Designing a nanobody against a TLDc domain-containing protein

The target is a TLDc domain-containing protein from Methylomonas, or possibly one domain of it.

Its sequence is: MPAQAAIIVGGSSLLTETYLSQLENQLGEGPIALTNIFTKSPGATSVDFHNAVDNKGRTFVVMQAAEDNGNTAVIGGYNPESWNSVAHTNPTQQSSFLFNLSNSQFFLQFGAYITLNQSSYGPSFGSGYDIFVDSSLNNGYSYLATYTNTSSGNSIIDGSHYNGVNVSYGAMEVFTISQVPVPGAAWLFGSAILGLLGLKRRG

The starting nanobody is: QVQLVESGGGLVQAGGSLRLSCAASGITYPLDIMAWYRQDPGKQRALVARITDFGAAVYDDSVKGRFTISRDNAKNTVHLQMNSLKPEDTAVYYCNAKDLSRGADYWGQGTQVTVSS

In silico complex, binder last:
Amino acid sequence: MPAQAAIIVGGSSLLTETYLSQLENQLGEGPIALTNIFTKSPGATSVDFHNAVDNKGRTFVVMQAAEDNGNTAVIGGYNPESWNSVAHTNPTQQSSFLFNLSNSQFFLQFGAYITLNQSSYGPSFGSGYDIFVDSSLNNGYSYLATYTNTSSGNSIIDGSHYNGVNVSYGAMEVFTISQVPVPGAAWLFGSAILGLLGLKRRG
Amino acid sequence: QVQLVESGGGLVQAGGSLRLSCAASGITYPLDIMAWYRQDPGKQRALVARITDFGAAVYDDSVKGRFTISRDNAKNTVHLQMNSLKPEDTAVYYCNAKDLSRGADYWGQGTQVTVSS
């Protein structure tokens, strides 16, 4: 059976079929389904973000971002734990990553801090802050630190700005992630094996 | 008006220690990021160490294990403990602080560190 493509429940204005494939491949868990649990509306704040996403399990955060120089990208991060409105979370899993989907770039976790969970922050990652989103959900900063093994402070958007950059955010979406169950192939093998075992025992 | 004032620079022999301090005035809440940069003649300022308001620190590879950055959020001060100093640590050191919600970036006037061999 060919692998199923990733599925989005609840829609997305940011995730193309290509972007979904990149996320699915990077996560490495086989077919996945994404459920949209937050789409930024005009006037939404970090409190609205946290009300929607806290304690919902692991997520992808996906955002349209721009630097003052006009460079733009669809960026985000994988949080393997729940958001929770606590100031800091050091995960028990070292499997977080950030991404720039526009450039097909993925940034693995090298440090312990993965999320900044204060209710006054939007979805924010890393000790640099690698991705920072302020309380308005419209402005922030990028300085790669936890998600790089260098101290150069490159922005996640274009990699050319040492010492970090200010970022403005457009669309913002958060998805929970579930594995798509392996379909009837497992049932077919199980049924066939049980049938064969039954025949031998009777025979 | 936010102002950053550095202190603690000077002349020291190789192997010695210095402690740089920087105080921010004109602000009543913790700045999001405080940092130390260095500038060599003819070069751009380069990060030495930075620390967030929750205490997460990043260091340039050349100073890891020798330098320690720390901050006191109530006083809006940042410190750089510089141990096992080498002649190549000689530079002007600048305090930097960022208020990310306002997009503001503040710099001190610099303090000279000279490490003699």

Numbering runs sequentially along each chain, not by an antibody scheme. The target site is rich in aromatic rings, with F132, Y141 and Y143 on strands and Y113, Y121, Y129 and Y162 in loops, among polar residues such as Q118 and N163. Every structure and binding outcome here comes from prediction, not measurement. Each mutant is built on the baseline, the best design so far, and substitutions always refer to the nanobody.

What does R50K+G103S do? In CDR2, R50 hydrogen-bonds to the target's G128 backbone and rests against Y143, while G103 in CDR3 grazes target N166.

The mutant is predicted to bind more tightly and becomes the baseline. K50 keeps the G128 bond and Y143 contact and adds a hydrogen bond to target Y141, while S103 stays peripheral. Nanobody K98 and D105 also gain bonds to target N163. The richer network may explain the gain, though neither substitution is tested alone.

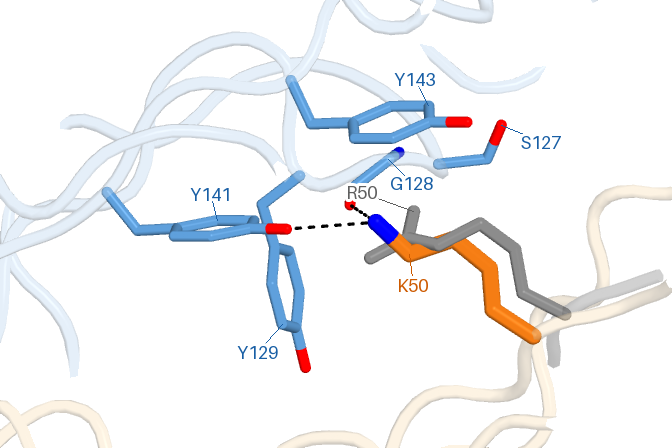
R50K is shown near target G128, Y141 and Y143, with the old side chain gray, the new one orange and target residues blue. Only one of the repeated predictions is pictured each time, with dashes for its possible hydrogen bonds; the description keeps to bonds found in a majority of the models.

How does L100S fare? L100 in CDR3 lies against the target's Y129, F132 and Y141.

Predicted binding is far weaker, and no reliable bound arrangement emerges. Serine is probably too small and polar to cover three aromatic rings.

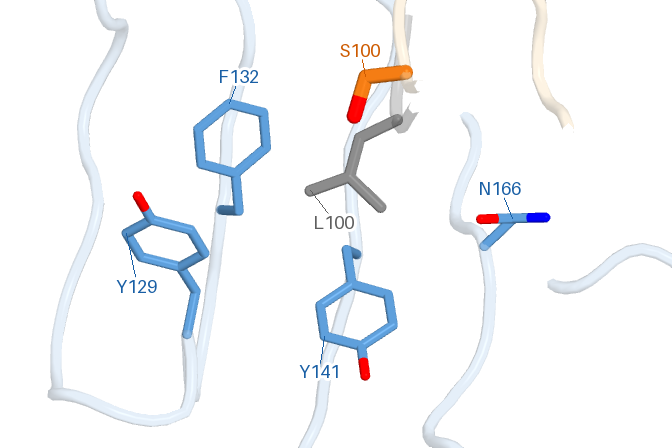
L100S is overlaid on the baseline pose beside target Y129, F132 and Y141.

What about K98L+L100M? K98 in CDR3 leans on target Y141 and hydrogen-bonds to N163, and L100 occupies the aromatic cluster.

This pair is predicted to bind far more weakly, with no trustworthy placement. Leucine cannot make lysine's side-chain bonds, and flexible methionine may fit the cluster less well, so either could be responsible.

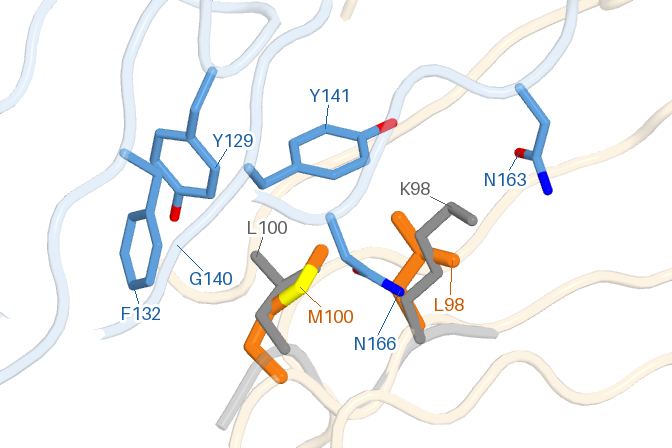
K98L+L100M is overlaid on the baseline pose near target Y129, F132, Y141 and N163.

What follows from I33Y+L100E? I33 in CDR1 touches target Y129 and Y141, two of the rings that L100 also meets.

The mutant is predicted to bind much more weakly, and its position is uncertain. Burying a charge among rings is probably costly, and tyrosine may add crowding.

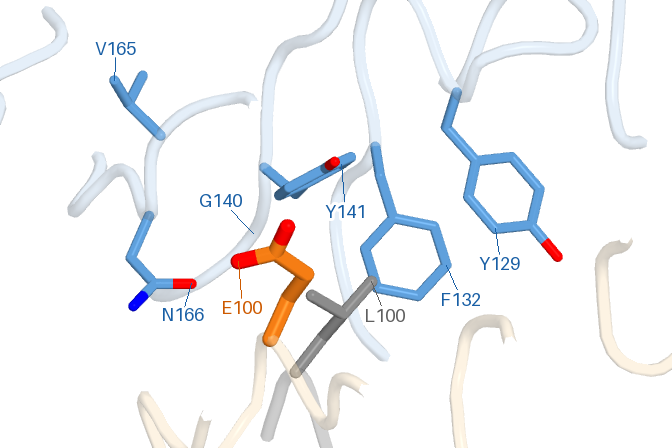
L100E is overlaid on the baseline pose among target Y129, F132 and Y141.

What happens with F54E? In the baseline, this CDR2 phenylalanine rests on target L116.

It is predicted to bind more tightly, so E54 is carried forward. Glutamate still touches L116 and adds a hydrogen bond to target Q118, while nanobody S101 gains one to target D134. This spot seems to suit a carbon stem with a polar tip.

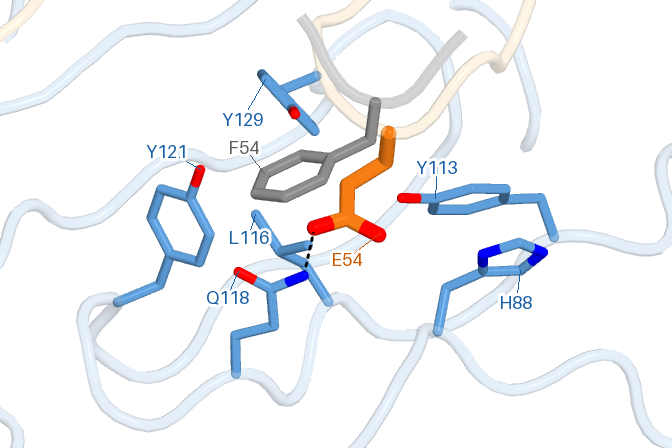
F54E appears with target L116, Q118, Y121 and Y129.

How does K98H compare? The lysine lies along target Y141 and hydrogen-bonds to N163.

Modelled binding is far weaker. Histidine keeps the Y141 contact but not the N163 bond, and nanobody S101 loses its bond to target D134. Lysine's reach, and perhaps its charge, appear to matter.

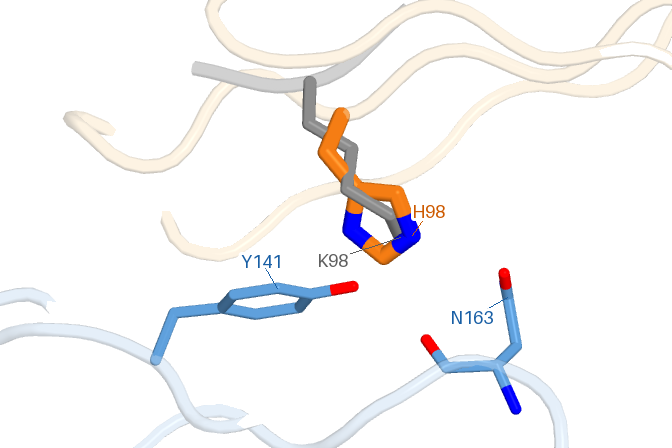
K98H is shown beside target Y141 and N163.

And K98N+S103N? K98 spans target Y141 and N163, and S103 now sits against target N166.

The pair is predicted to bind far more weakly, leaving no dependable contacts to inspect. Shortening residue 98 is a plausible cause, although S103N may contribute.

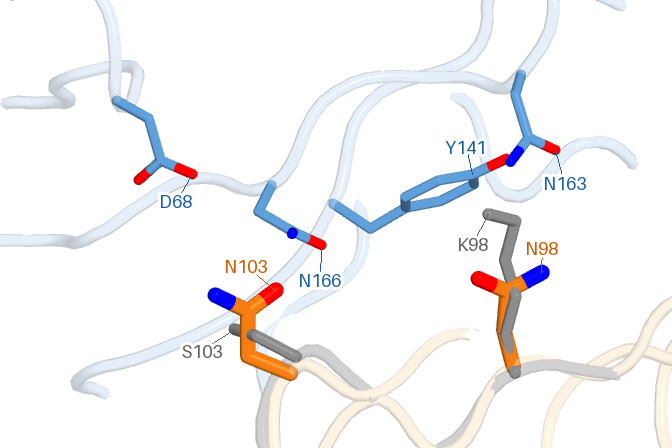
K98N+S103N is overlaid on the baseline pose near target Y141, N163 and N166.

What does L100V bring? In this baseline, leucine contacts target F132 and Y141.

Much weaker binding is predicted. Valine touches target F132 and G140 but no longer Y141, suggesting that a hydrophobic side chain here also needs enough length.

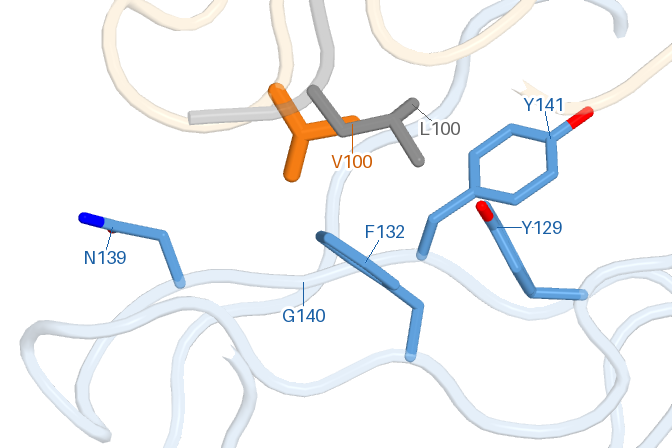
L100V is drawn with target F132, G140 and Y141.

Where does K50R+A56V lead? K50 bonds to target G128 and Y141, while A56, also in CDR2, nestles against target Y113 and S127.

The mutant is predicted to bind far more weakly and cannot be placed with confidence. The starting design accommodates arginine, so crowding by valine is a reasonable suspicion, but the two effects are not separated.

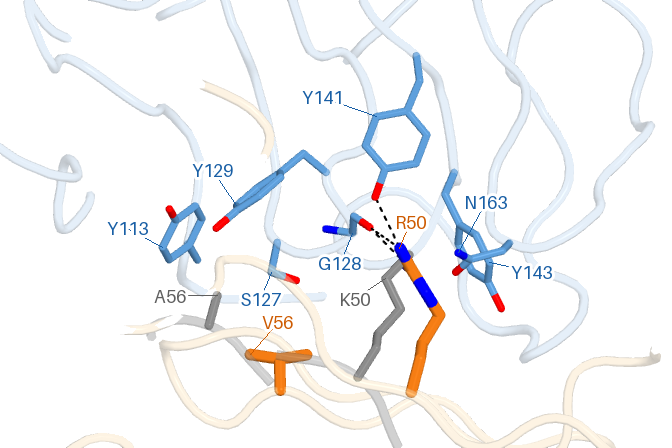
K50R+A56V appears with target Y113, S127, G128 and Y141.

What comes of D53I+N96L? D53 in CDR2 hydrogen-bonds to target Y121 and Y129, and N96 in CDR3 just brushes target N163.

Predicted to bind more tightly, this mutant becomes the baseline. Both new side chains make only glancing contact. However, nanobody E54 now bonds to target Y121, and framework Y37 to the backbone of target Y162. Removing an adjacent negative charge may let E54 settle better, though the gain belongs to the pair.

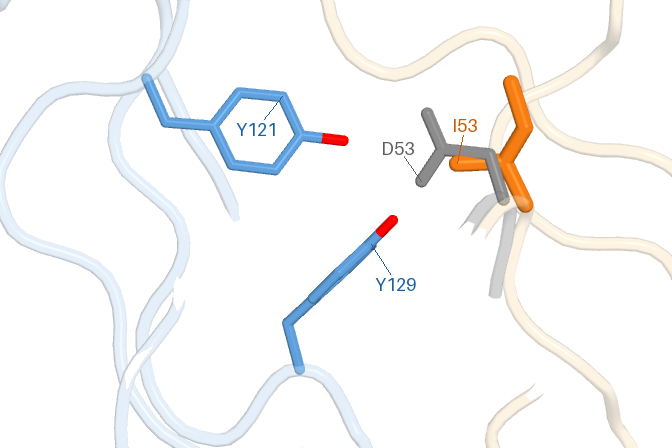
D53I is shown next to target Y121 and Y129.

How does E54Y turn out? Glutamate now touches target L116 and hydrogen-bonds to Q118, Y121 and Y129.

The mutant is predicted to bind more weakly. Tyrosine retains L116 and Q118 but loses both target tyrosines, and nanobody Y37 parts from target Y162. A carboxylate probably serves these clustered hydrogen-bond donors better than either ring tried here.

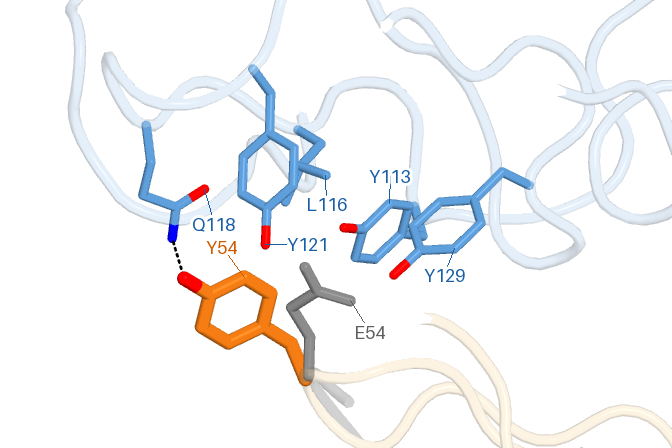
E54Y is drawn among target L116, Q118, Y121 and Y129.

What is the effect of L100A? The baseline leucine meets target Y129, F132 and Y141.

Computed binding is far weaker. Alanine still touches F132 and Y141 but loses Y129, and the nanobody's bonds from Y37 to target Y162 and from E54 to target Y121 disappear. A lone methyl group likely leaves the cluster underfilled.

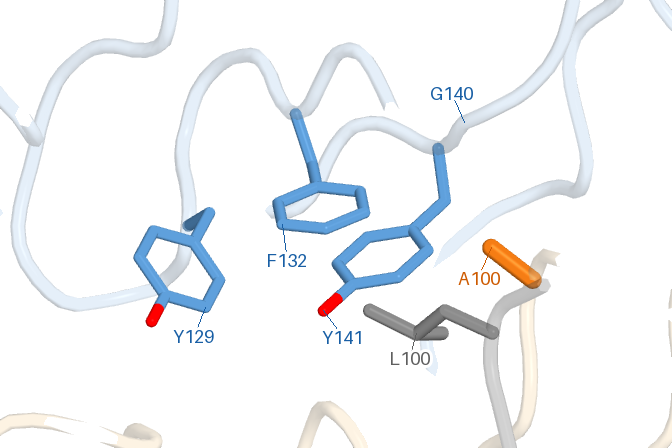
L100A appears beside target Y129, F132 and Y141.

What about L100I, which replaces the leucine against those same three rings with its isomer?

Predicted binding is about the same, and the baseline keeps leucine. Isoleucine reaches all three rings plus target G140, supporting the idea that this position needs a hydrophobic group of leucine's size.

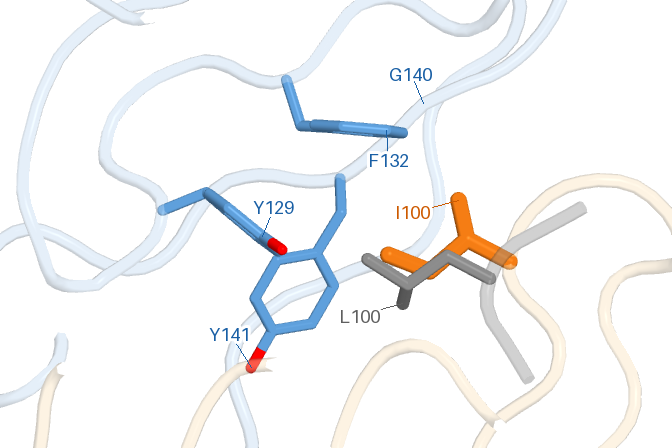
L100I is shown with target Y129, F132, G140 and Y141.

What does T52R do? This CDR2 threonine sits against target Y129.

The mutant is predicted to bind much more weakly, with no convincing docked arrangement. There may be no room for a long, charged side chain here.

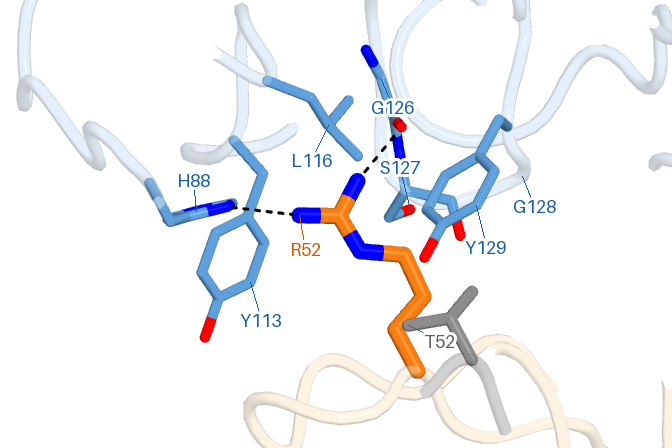
T52R is drawn near target Y113, L116, S127 and Y129.

How does V58T fare? V58 in CDR2 contacts target S127 and A145.

The predicted strength is essentially unchanged, so valine stays. Threonine touches target Y143 instead. Elsewhere, hydrogen bonds are traded: nanobody D61 gains one to target S151, for example, while K50 loses its bond to target Y141. The gains and losses may cancel.

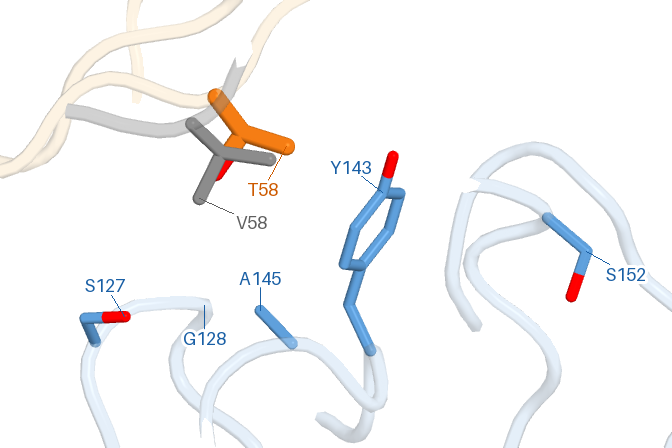
V58T appears with target S127, Y143 and A145.

What happens with K50N? Lysine bonds to the target's G128 backbone and to Y141, and lies against Y143.

This mutant is predicted to bind more weakly. Asparagine preserves only the G128 bond, probably because it is too short to engage the two tyrosines as well.

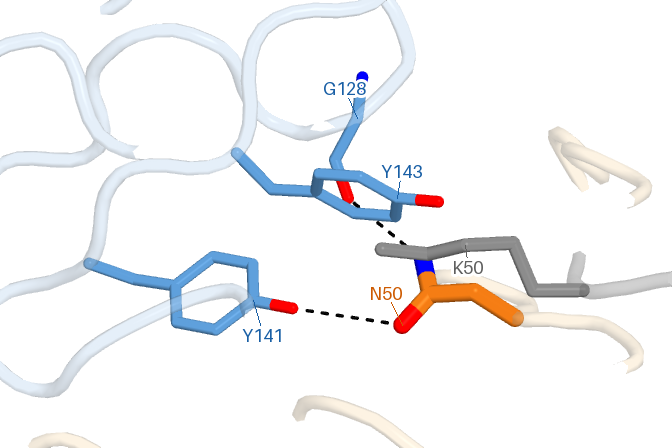
K50N is shown beside target G128, Y141 and Y143.

And A57T? This CDR2 alanine has no consistent contact with the target.

The mutant is predicted to bind more tightly, and T57 is kept. Threonine merely skims target S127, so the contacts do not explain the gain.

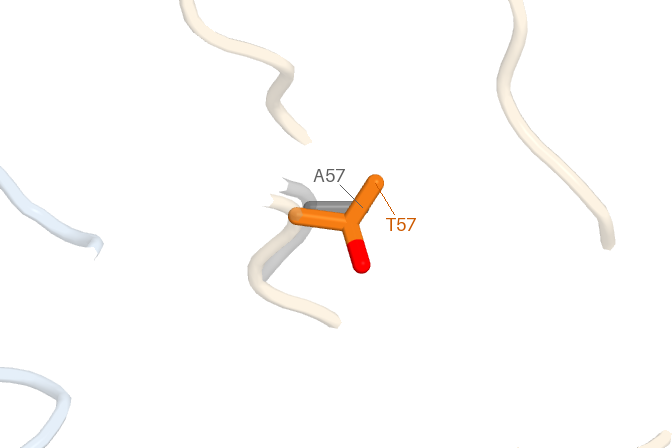
A57T is shown with no target residue near enough to draw.

The best design overall is R50K+D53I+F54E+A57T+N96L+G103S. It is predicted to bind far more tightly than the starting nanobody, and its interface is modelled with confidence.

Its sequence is: QVQLVESGGGLVQAGGSLRLSCAASGITYPLDIMAWYRQDPGKQRALVAKITIEGATVYDDSVKGRFTISRDNAKNTVHLQMNSLKPEDTAVYYCLAKDLSRSADYWGQGTQVTVSS

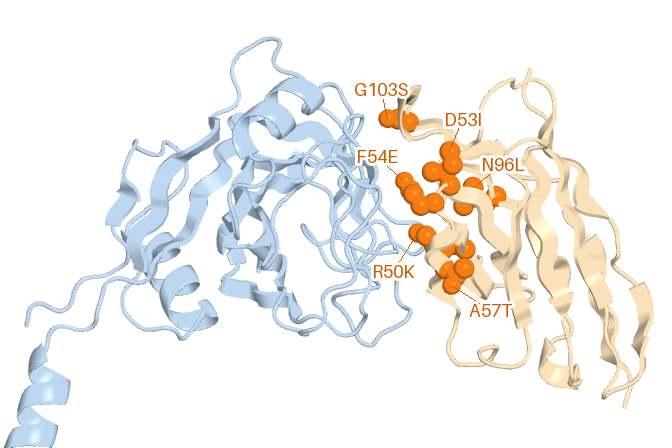
The whole final complex shows the target in pale blue, the nanobody in pale orange and the substituted side chains as orange spheres.

The predictions favor a binder that covers the target's Y129, F132 and Y141 with leucine or isoleucine at position 100, supported by I33 and a compact T52. Around that center they favor long polar side chains: K50 reaching target G128, Y141 and Y143, K98 lying along target Y141, and E54 bonding to target Q118, Y121 and Y129. Nanobody Y37, Q44, R45 and W107 surround target Y162, and D105 bonds to target N163, though none of these is varied. T57 and the I53 and L96 pair are favored despite little direct contact, and position 58 accepts valine or threonine.

The predictions argue against smaller residues at 100, shorter ones at 50 or 98, an aromatic ring at 54 and arginine at 52. Glutamate or methionine at 100 and extra bulk at 33 or 56 also look risky, though that evidence comes only from paired substitutions.